A protein surface that mixes aromatic rings with charged and polar groups poses a double problem: a binder must cover the rings while finding partners for the polar atoms it takes out of water. An antibody Fv faced such a site on a HicB family protein from Tannerella. All structures and binding outcomes described here were computed predictions, and none was measured in an experiment.

Target sequence: MTQIEIILERSKDFWWAYSTNVEGINGGGETEEAARREVLQCIELQKELGNLSAHETYKPVFHYAAVELCAY

Starting Fv: VH: QVQLQQSGPRLVRPSQTLSLTCAISGDSIYKSGIYWSWIRQSPSRGLEWLGRTPDSPSGPNDYAVSVKSRITVNPDTSRNQFTLQLNSVTPEDTALYYCARAEKLGPMLTLDYWGQGTLVTVSS VL: QSALTQPASVSGSPGQSITISCTGTSSDVLLVSFVTWYQQHPDKAPKVLLYYGTLRPSGVSSRFSGSKSGNTASLTISGLQAEDQADYHCSSYLRFIPHVFGGGTKLTVL

A model of the two together, with the target as the first chain:
Amino acid sequence: MTQIEIILERSKDFWWAYSTNVEGINGGGETEEAARREVLQCIELQKELGNLSAHETYKPVFHYAAVELCAY
Amino acid sequence: QVQLQQSGPRLVRPSQTLSLTCAISGDSIYKSGIYWSWIRQSPSRGLEWLGRTPDSPSGPNDYAVSVKSRITVNPDTSRNQFTLQLNSVTPEDTALYYCARAEKLGPMLTLDYWGQGTLVTVSS
Amino acid sequence: QSALTQPASVSGSPGQSITISCTGTSSDVLLVSFVTWYQQHPDKAPKVLLYYGTLRPSGVSSRFSGSKSGNTASLTISGLQAEDQADYHCSSYLRFIPHVFGGGTKLTVL
């Protein structure tokens, strides 16, 4: 079982989802839920294209982007 | 509002150093998520990213592999400008050179403000 | 040579819709999820038209729209106008290359 590390990040009223350990696993959307759904669909696309094994189990692991908060 | 003004010579001899300057108004060097970049354009290779400044004084410059051994990009915060130096040029370095601002949006960078361009010819 | 492939030219008549494709190679298919489109008129710098394949910056006409399917991103221009005659570049990133550009597409308005 291979873990796919995915960062969720909000920027400019848009949610970004992208992997830090597997190339080209990414997604986005106007909501967090949409970004999560798209990046999971991207994993399936990569299996269909042969870049990931179609017979392997991949475990997506989501993290929110780390930010240093500045009070203003 | 953000404006980039380029300057530098337009003719350079082979083996010499190509030097260009980009002056910034309406923004600053060393802002988080903002990178000051050099791009060139030629008929044979299209648009090609060359290098950029870091978004903080402690960060490293980042350069394209194709030119990494010959390129230096220098920020100058006191003049609010940054320079391109490309050593040992050949006629293959003839191109239209642009400076540009890259803004980070999630994992990607978007080149949202560009200088006017400088056509540099490398010829004997 | 480029990780992103565009047709060299496309053409259309005023009022028509046209589509410009940007395809990642099979080894780099993942680039098309974060495509930026630039419009470049003659003797001008490129200007951002769309980012993330679909999002329009303020001031860009809704006639410009983007989509993606598989490893291909597409730019569609509806209601084609003479002013749309320009070069169009797609861009993404690759490991260690923050800006990878397609070869560009020359749009001719007939």
């Amino acid at each position: 079982m291979t873990q796919i590390e995915i960062i969720l990040e909000r920027s400019k009223d848009f949610w970004w989802a992208y992997s830090t350990n597997v190339e080209g696993i990414n997604g986005g959307g106007e909501t967090e839920e949409a970004a999560r759904r798209e990046v999971l669909q991207c994993i399936e696309l990569q299996k269909e294209l042969g870049n990931l094994s179609a017979h392997e189990t991949y475990k997506p692991v989501f993290h929110y982007a780390a930010v240093e908060l500045c009070a203003y | 509002q953000v404006q980039l003004q380029q300057s530098g010579p337009r003719l350079v001899r082979p083996s010499q150093t190509l030097s260009l300057t980009c002056a910034i108004s309406g923004d600053s060097i060393y802002k988080s998520g903002i990178y000051w970049s050099w791009i060139r354009q030629s008929p044979s290779r299209g648009l090609e990213w060359l290098g950029r400044t870091p978004d903080s004084p402690s960060g490293p410059n980042d350069y394209a592999v194709s030119v990494k051994s010959r390129i230096t990009v220098n920020p100058d915060t006191s003049r609010n400008q940054f320079t391109l130096q490309l050593n040992s040029v050949t006629p293959e370095d003839t191109a239209l050179y642009y400076c540009a601002r890259a803004e980070k949006l999630g994992p990607m960078l978007t080149l949202d403000y560009w200088g006017q361009g400088t056509l540099v010819t490398v010829s004997s | 040579q480029s990780a992103l492939t565009q047709p060299a030219s496309v053409s259309g008549s005023p009022g028509q819709s046209i589509t410009i494709s940007c395809t990642g190679t099979s080894s780099d298919v993942l680039l098309v999820s974060f495509v930026t489109w630039y419009q470049q008129h003659p003797d001008k710098a490129p200007k951002v038209l769309l980012y993330y394949g679909t999002l329009r910056p303020s001031g860009v006409s809704s006639r410009f729209s983007g989509s993606k399917s598989g490893n291909t991103a597409s730019l569609t221009i509806s209601g084609l106008q003479a002013e749309d005659q320009a070069d169009y570049h797609c861009s993404s990133y690759l490991r260690f290359i923050p800006h990878v550009f397609g070869g560009g597409t020359k749009l001719t308005v007939l």

Numbering runs sequentially along each chain, without an antibody numbering scheme. Binder residues are marked VH or VL, and unmarked residues belong to the target. Each variant was made from, and compared with, the incumbent, the best design up to that point.

For the VH P107→L variant, predicted binding weakened. The proline had rested against target W16 and Y18, and with leucine the complex could not be modelled reliably. Proline both restrains a loop and fits neatly against aromatic rings, so either property may have been missed.

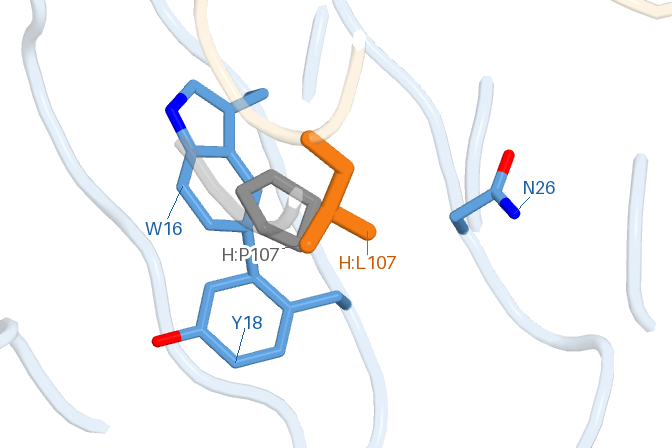
VH P107→L is shown with the old side chain in gray, the new one in orange, and target W16, Y18 and N26 in blue. Throughout, dashed lines are the polar contacts of just the one model drawn; the description keeps to bonds found in a majority of the models.

After VH P107→V and VL Y52→L, the Fv was predicted to hold the target more loosely than the incumbent did, and its placement was uncertain. VL Y52 had covered F14, W16, G27 and G28 while hydrogen bonding to E38 and the G28 backbone. A leucine side chain can form neither bond, although the proline's removal may also have contributed.

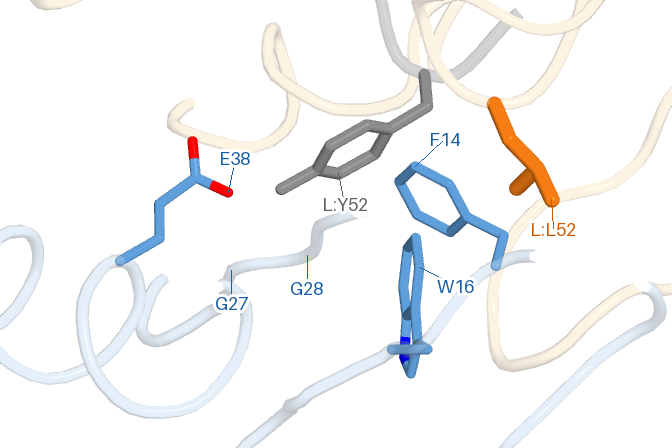
VL Y52→L is shown with target F14, W16, G27, G28 and E38.

Following VH K104→A and VL Y51→F, modelled binding was reduced. Alanine removed the charge that had formed a salt bridge with E9, and phenylalanine removed the hydroxyl from a framework residue that grazed W16. No dependable structure emerged, and the two effects could not be separated.

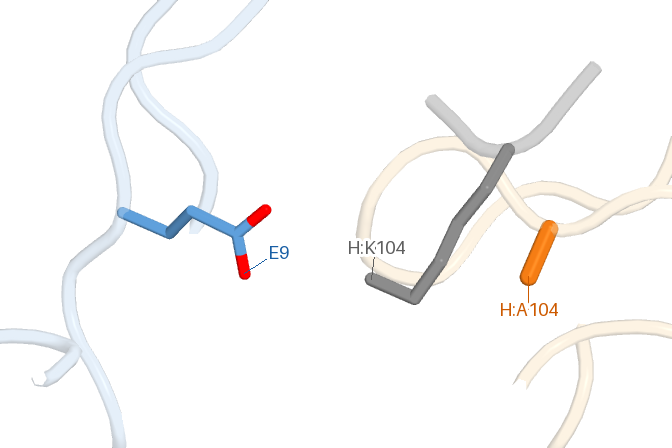
VH K104→A is shown beside target E9.

With VL L30→N, F34→I and Y52→K, computed binding strength fell, again without a trustworthy binding geometry. VL L30 had lain against G24 and Q46, and VL F34 and Y52 had both touched W16. Taking two rings away from that tryptophan was one plausible cost. The starting design remained the incumbent.

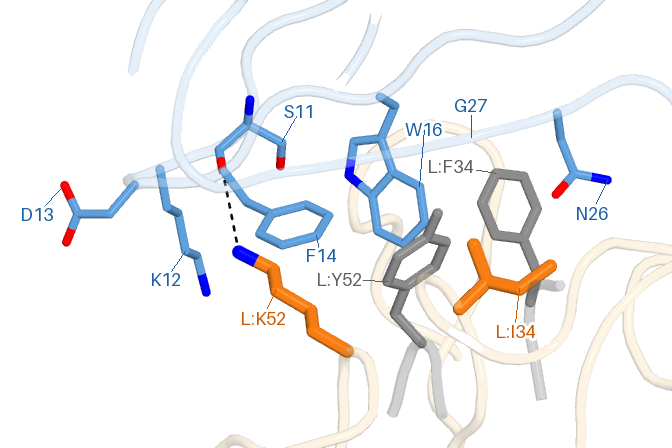
VL Y52→K and F34→I are shown near target K12, F14, W16, N26 and G27.

After VL V29→I and F34→T, the Fv was expected to hold on more tightly, and this variant became the incumbent. Isoleucine kept the valine's contact with target L49. Threonine kept N26 but gave up W16, as did not only that position but also VH L105, which now touched K12 alone. These contacts did not explain the gain, and neither mutation could be credited separately.

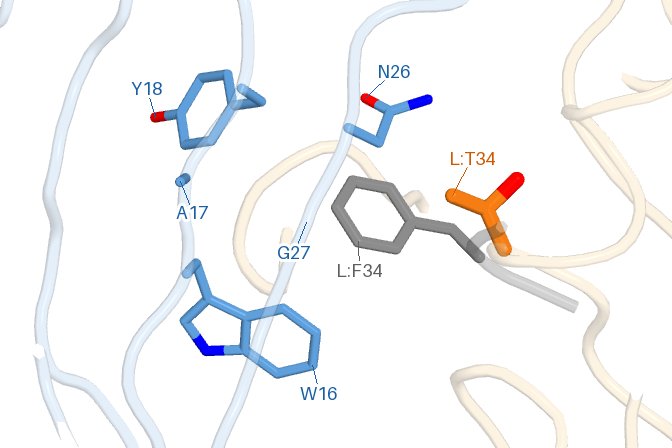
VL F34→T is shown with target W16, Y18, N26 and G27.

Following VL R95→M, predicted binding was essentially unaltered, so arginine stayed. It had leaned on E23, whereas methionine found no lasting partner. Elsewhere VL I29 reached L45 and VL T34 left N26, changes that may have offset one another.

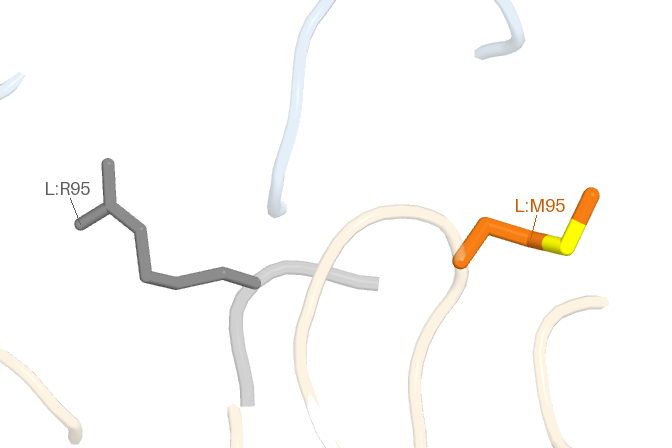
VL R95→M is shown with the old binder laid onto the new pose and no target residue close enough to draw.

For the VH L105→V variant, the predicted strength of binding grew, and the mutation was kept. Valine retained the leucine's contact with K12 and recovered W16, while VL R95 gained packing against T20 and a hydrogen bond to its backbone. The shorter, β-branched side chain may have let CDR-H3 settle closer, illustrating how a smaller residue can touch more of a target.

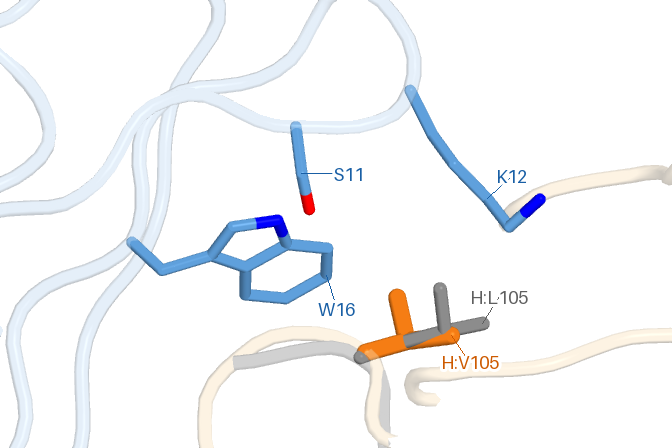
VH L105→V is shown with target S11, K12 and W16.

After VL Y51→L and L55→S, the modelled hold was far looser than the incumbent's. By then VL Y51 lay against W16 and VL L55 against both F14 and W16, but neither replacement made steady contact. The Fv shifted, losing the hydrogen bonds from VH K104 to Y18 and from VL Y52 to the G28 backbone, along with the contact of VH P107 with N26. A new salt bridge between VL K68 and E38 did not compensate, suggesting that covering the aromatic patch helped position the whole interface.

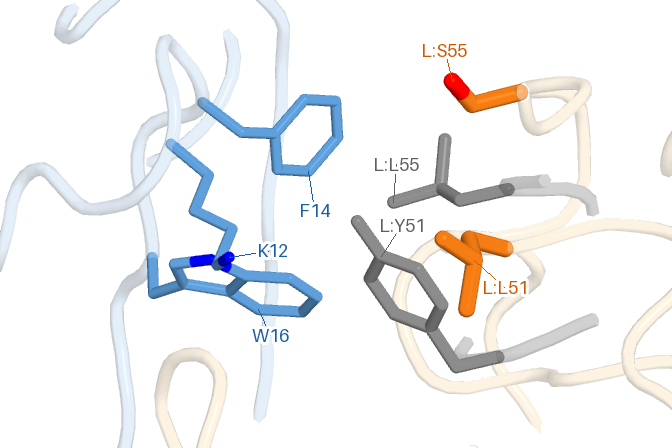
VL L55→S and Y51→L are shown with target K12, F14 and W16.

Following VL T54→Y, computed binding was enhanced, giving a new incumbent. Threonine had made no stable contact, and tyrosine only brushed F14. Meanwhile VL T34 lost N26 and VL R95 lost T20. Extra cover for the aromatic patch may have helped, but the contacts accounted poorly for this result.

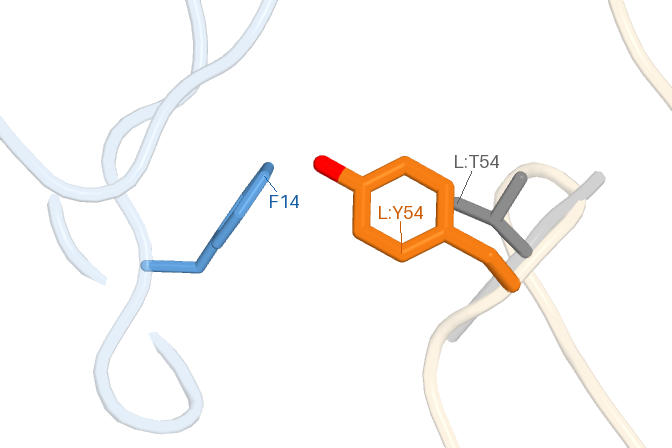
VL T54→Y is shown beside target F14.

For the VL S33→N variant, predicted binding persisted at about the same strength, and the mutation was set aside. Asparagine formed a hydrogen bond with N26 where serine had no regular partner. Such a bond replaces bonds to water, which may be why it brought no clear benefit.

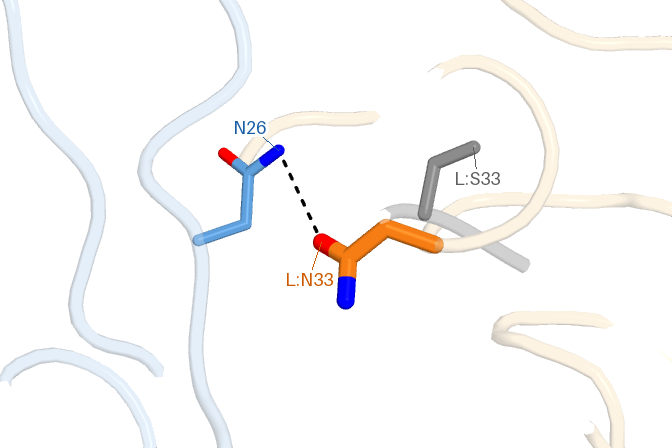
VL S33→N is shown beside target N26.

After VL S33→N, F96→S and P98→G together, the Fv was predicted to grip more tightly, and all three were carried forward. VL F96 had rested on T20, V22 and E23, whereas serine hydrogen bonded to E23 through both backbone and side chain. The binding geometry shifted: VL N33 bonded to and packed against N26, VL T34 regained N26, VL L94 met E23 and VL R95 returned to T20. VL position 98 made no steady contact before or after, though glycine may have freed the loop to move. Since the asparagine alone had been neutral, the gain probably required at least one of the CDR-L3 mutations.

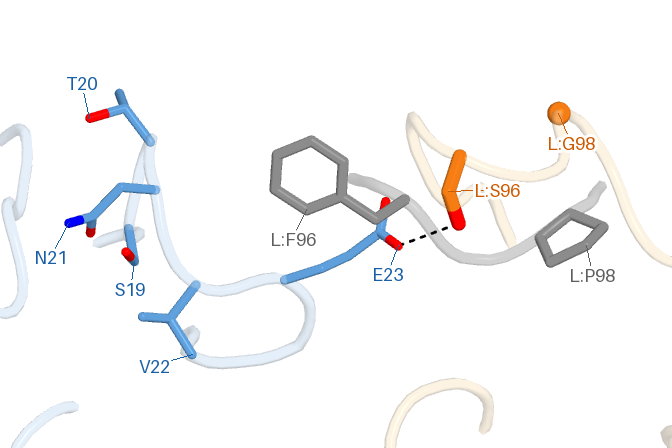
VL F96→S and P98→G are shown along target S19 to E23.

Following VH L109→I, modelled binding was little changed, and leucine was retained. Isoleucine lost the contact with Y72, the last residue of the target sequence, which suggested that this contact contributed little.

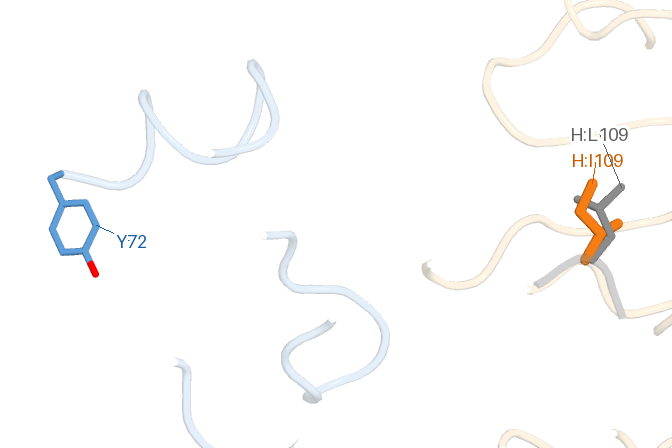
VH L109→I is shown beside target Y72.

For the variant with VL Y52→H, Y54→I and Y93→M, predicted binding strength shrank sharply. Histidine kept only W16 from the extensive network of VL Y52, isoleucine sat against F14, and methionine lost Y72. The Fv moved, bringing VL N33 to W16 and E38 but separating VH K104 from E9 and Y18, and VH V105 from W16. Losing VL Y52 was the likeliest cause, though it was not tested alone.

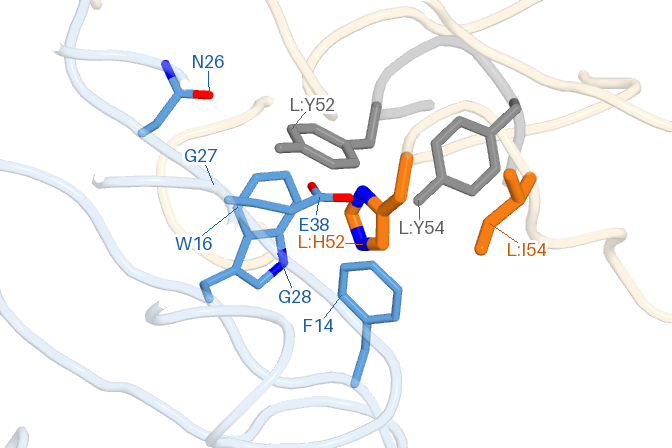
VL Y52→H and Y54→I are shown with target F14, W16, N26, G27, G28 and E38.

After VL I29→P, Y54→F and L94→K, the Fv was expected to hold about as tightly as the incumbent, which stayed in place. Proline met L49 where isoleucine had skimmed N51, phenylalanine settled more fully on F14, and lysine added a salt bridge to the existing E23 contact. VL L30 also reached L45, and VL Y51 reached K12. These gains may have been cancelled as VL N33 lost its bond to N26 and VL R95 left T20.

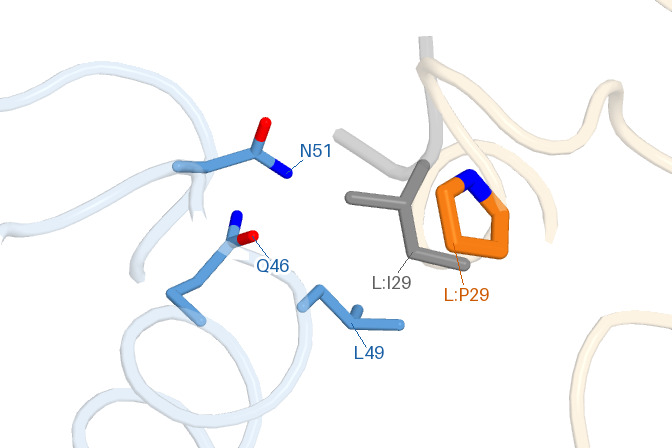
VL I29→P is shown with target Q46, L49 and N51.

Following VL Y93→L, computed binding was about the same, and tyrosine was kept. Leucine gave up the packing against Y72. As with VH L109, an individual contact with this terminal residue appeared dispensable.

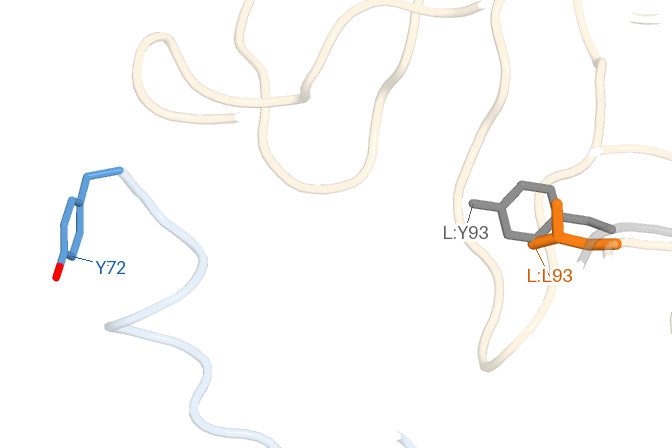
VL Y93→L is shown beside target Y72.

For the VL L30→H variant, predicted affinity held steady, leaving the incumbent unchanged. Leucine now made only glancing contact with Q46 and N51, and histidine lay against G24 instead, apparently an even trade.

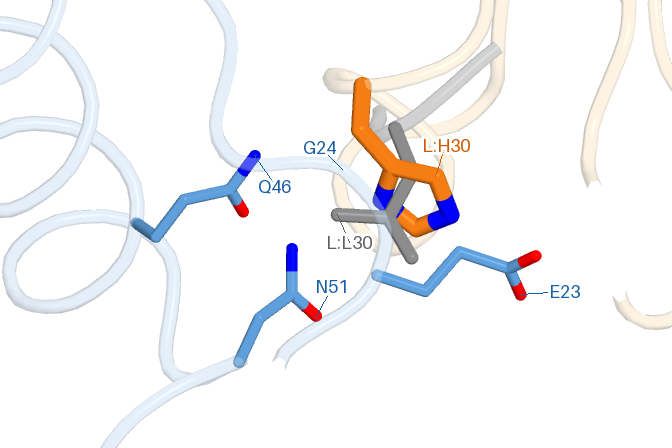
VL L30→H is shown with target E23, G24, Q46 and N51.

After VH S32→N and VL L30→D, the modelled grip roughly matched the incumbent's, and neither mutation was adopted. The VH residue exchanged a faint contact with V67 for one with E68. Aspartate hydrogen bonded to Q46, perhaps gaining no more than it paid to shed water.

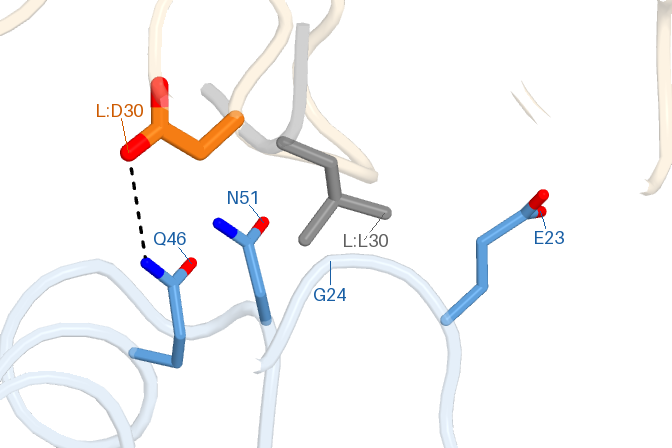
VL L30→D is shown with target E23, G24, Q46 and N51.

Following VL S27→G and L30→F, predicted binding was effectively unaltered, and the incumbent stood. Glycine grazed N51 as serine had, while phenylalanine lost the leucine's light contacts and made no steady ones. This stretch of CDR-L1 seemed to lie at a tolerant edge of the interface.

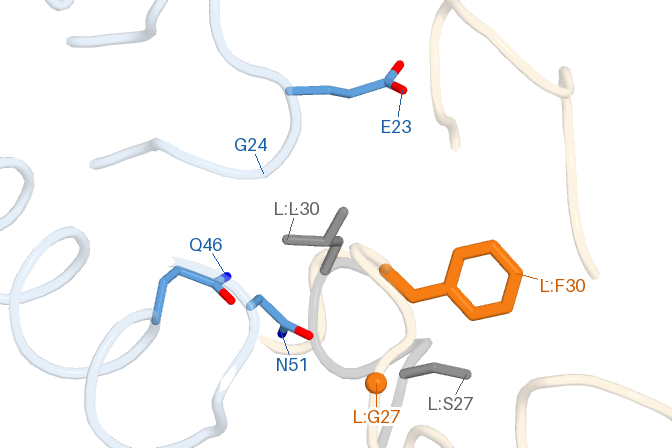
VL L30→F and S27→G are shown with target E23, G24, Q46 and N51.

The best design overall carried VH L105→V together with VL V29→I, S33→N, F34→T, T54→Y, F96→S and P98→G. It was predicted to bind far better than the starting Fv, and its interface was modelled with confidence.

Final Fv: VH: QVQLQQSGPRLVRPSQTLSLTCAISGDSIYKSGIYWSWIRQSPSRGLEWLGRTPDSPSGPNDYAVSVKSRITVNPDTSRNQFTLQLNSVTPEDTALYYCARAEKVGPMLTLDYWGQGTLVTVSS VL: QSALTQPASVSGSPGQSITISCTGTSSDILLVNTVTWYQQHPDKAPKVLLYYGYLRPSGVSSRFSGSKSGNTASLTISGLQAEDQADYHCSSYLRSIGHVFGGGTKLTVL

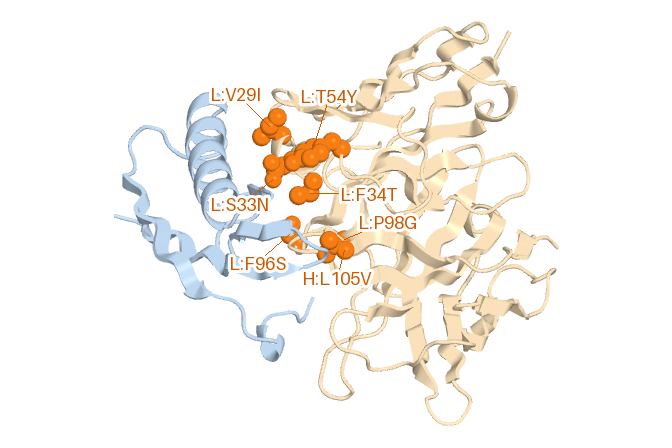
The whole final complex is shown with the target in pale blue, the binder in pale orange and the side chains that differ from the start as orange spheres.

Above all, the predictions favored a binder that covered target F14, W16 and Y18. Compact VH V105 and P107 did so alongside hydrophobic VH M108 and VL Y51, Y52 and L55. Tyrosine suited VL position 52, where it also bonded to E38 and the G28 backbone, and it was preferred over threonine at VL position 54. Around this core, the favored design paired VH E103 with K12 and VH K104 with E9, and offered small polar side chains to N26 (VL N33 and T34) and E23 (VL S96).

The predictions argued against replacing VH P107. They also disfavored variants that removed VL Y52, trimmed VL Y51 and L55, or neutralized VH K104, although those mutations were seen only in combinations. VL position 30 tolerated varied chemistry in the best design, and single packing contacts with Y72 could be spared. An added hydrogen bond or salt bridge did not by itself ensure stronger predicted binding, so the favored course was to preserve the fit over the aromatic patch and adjust the loops around it.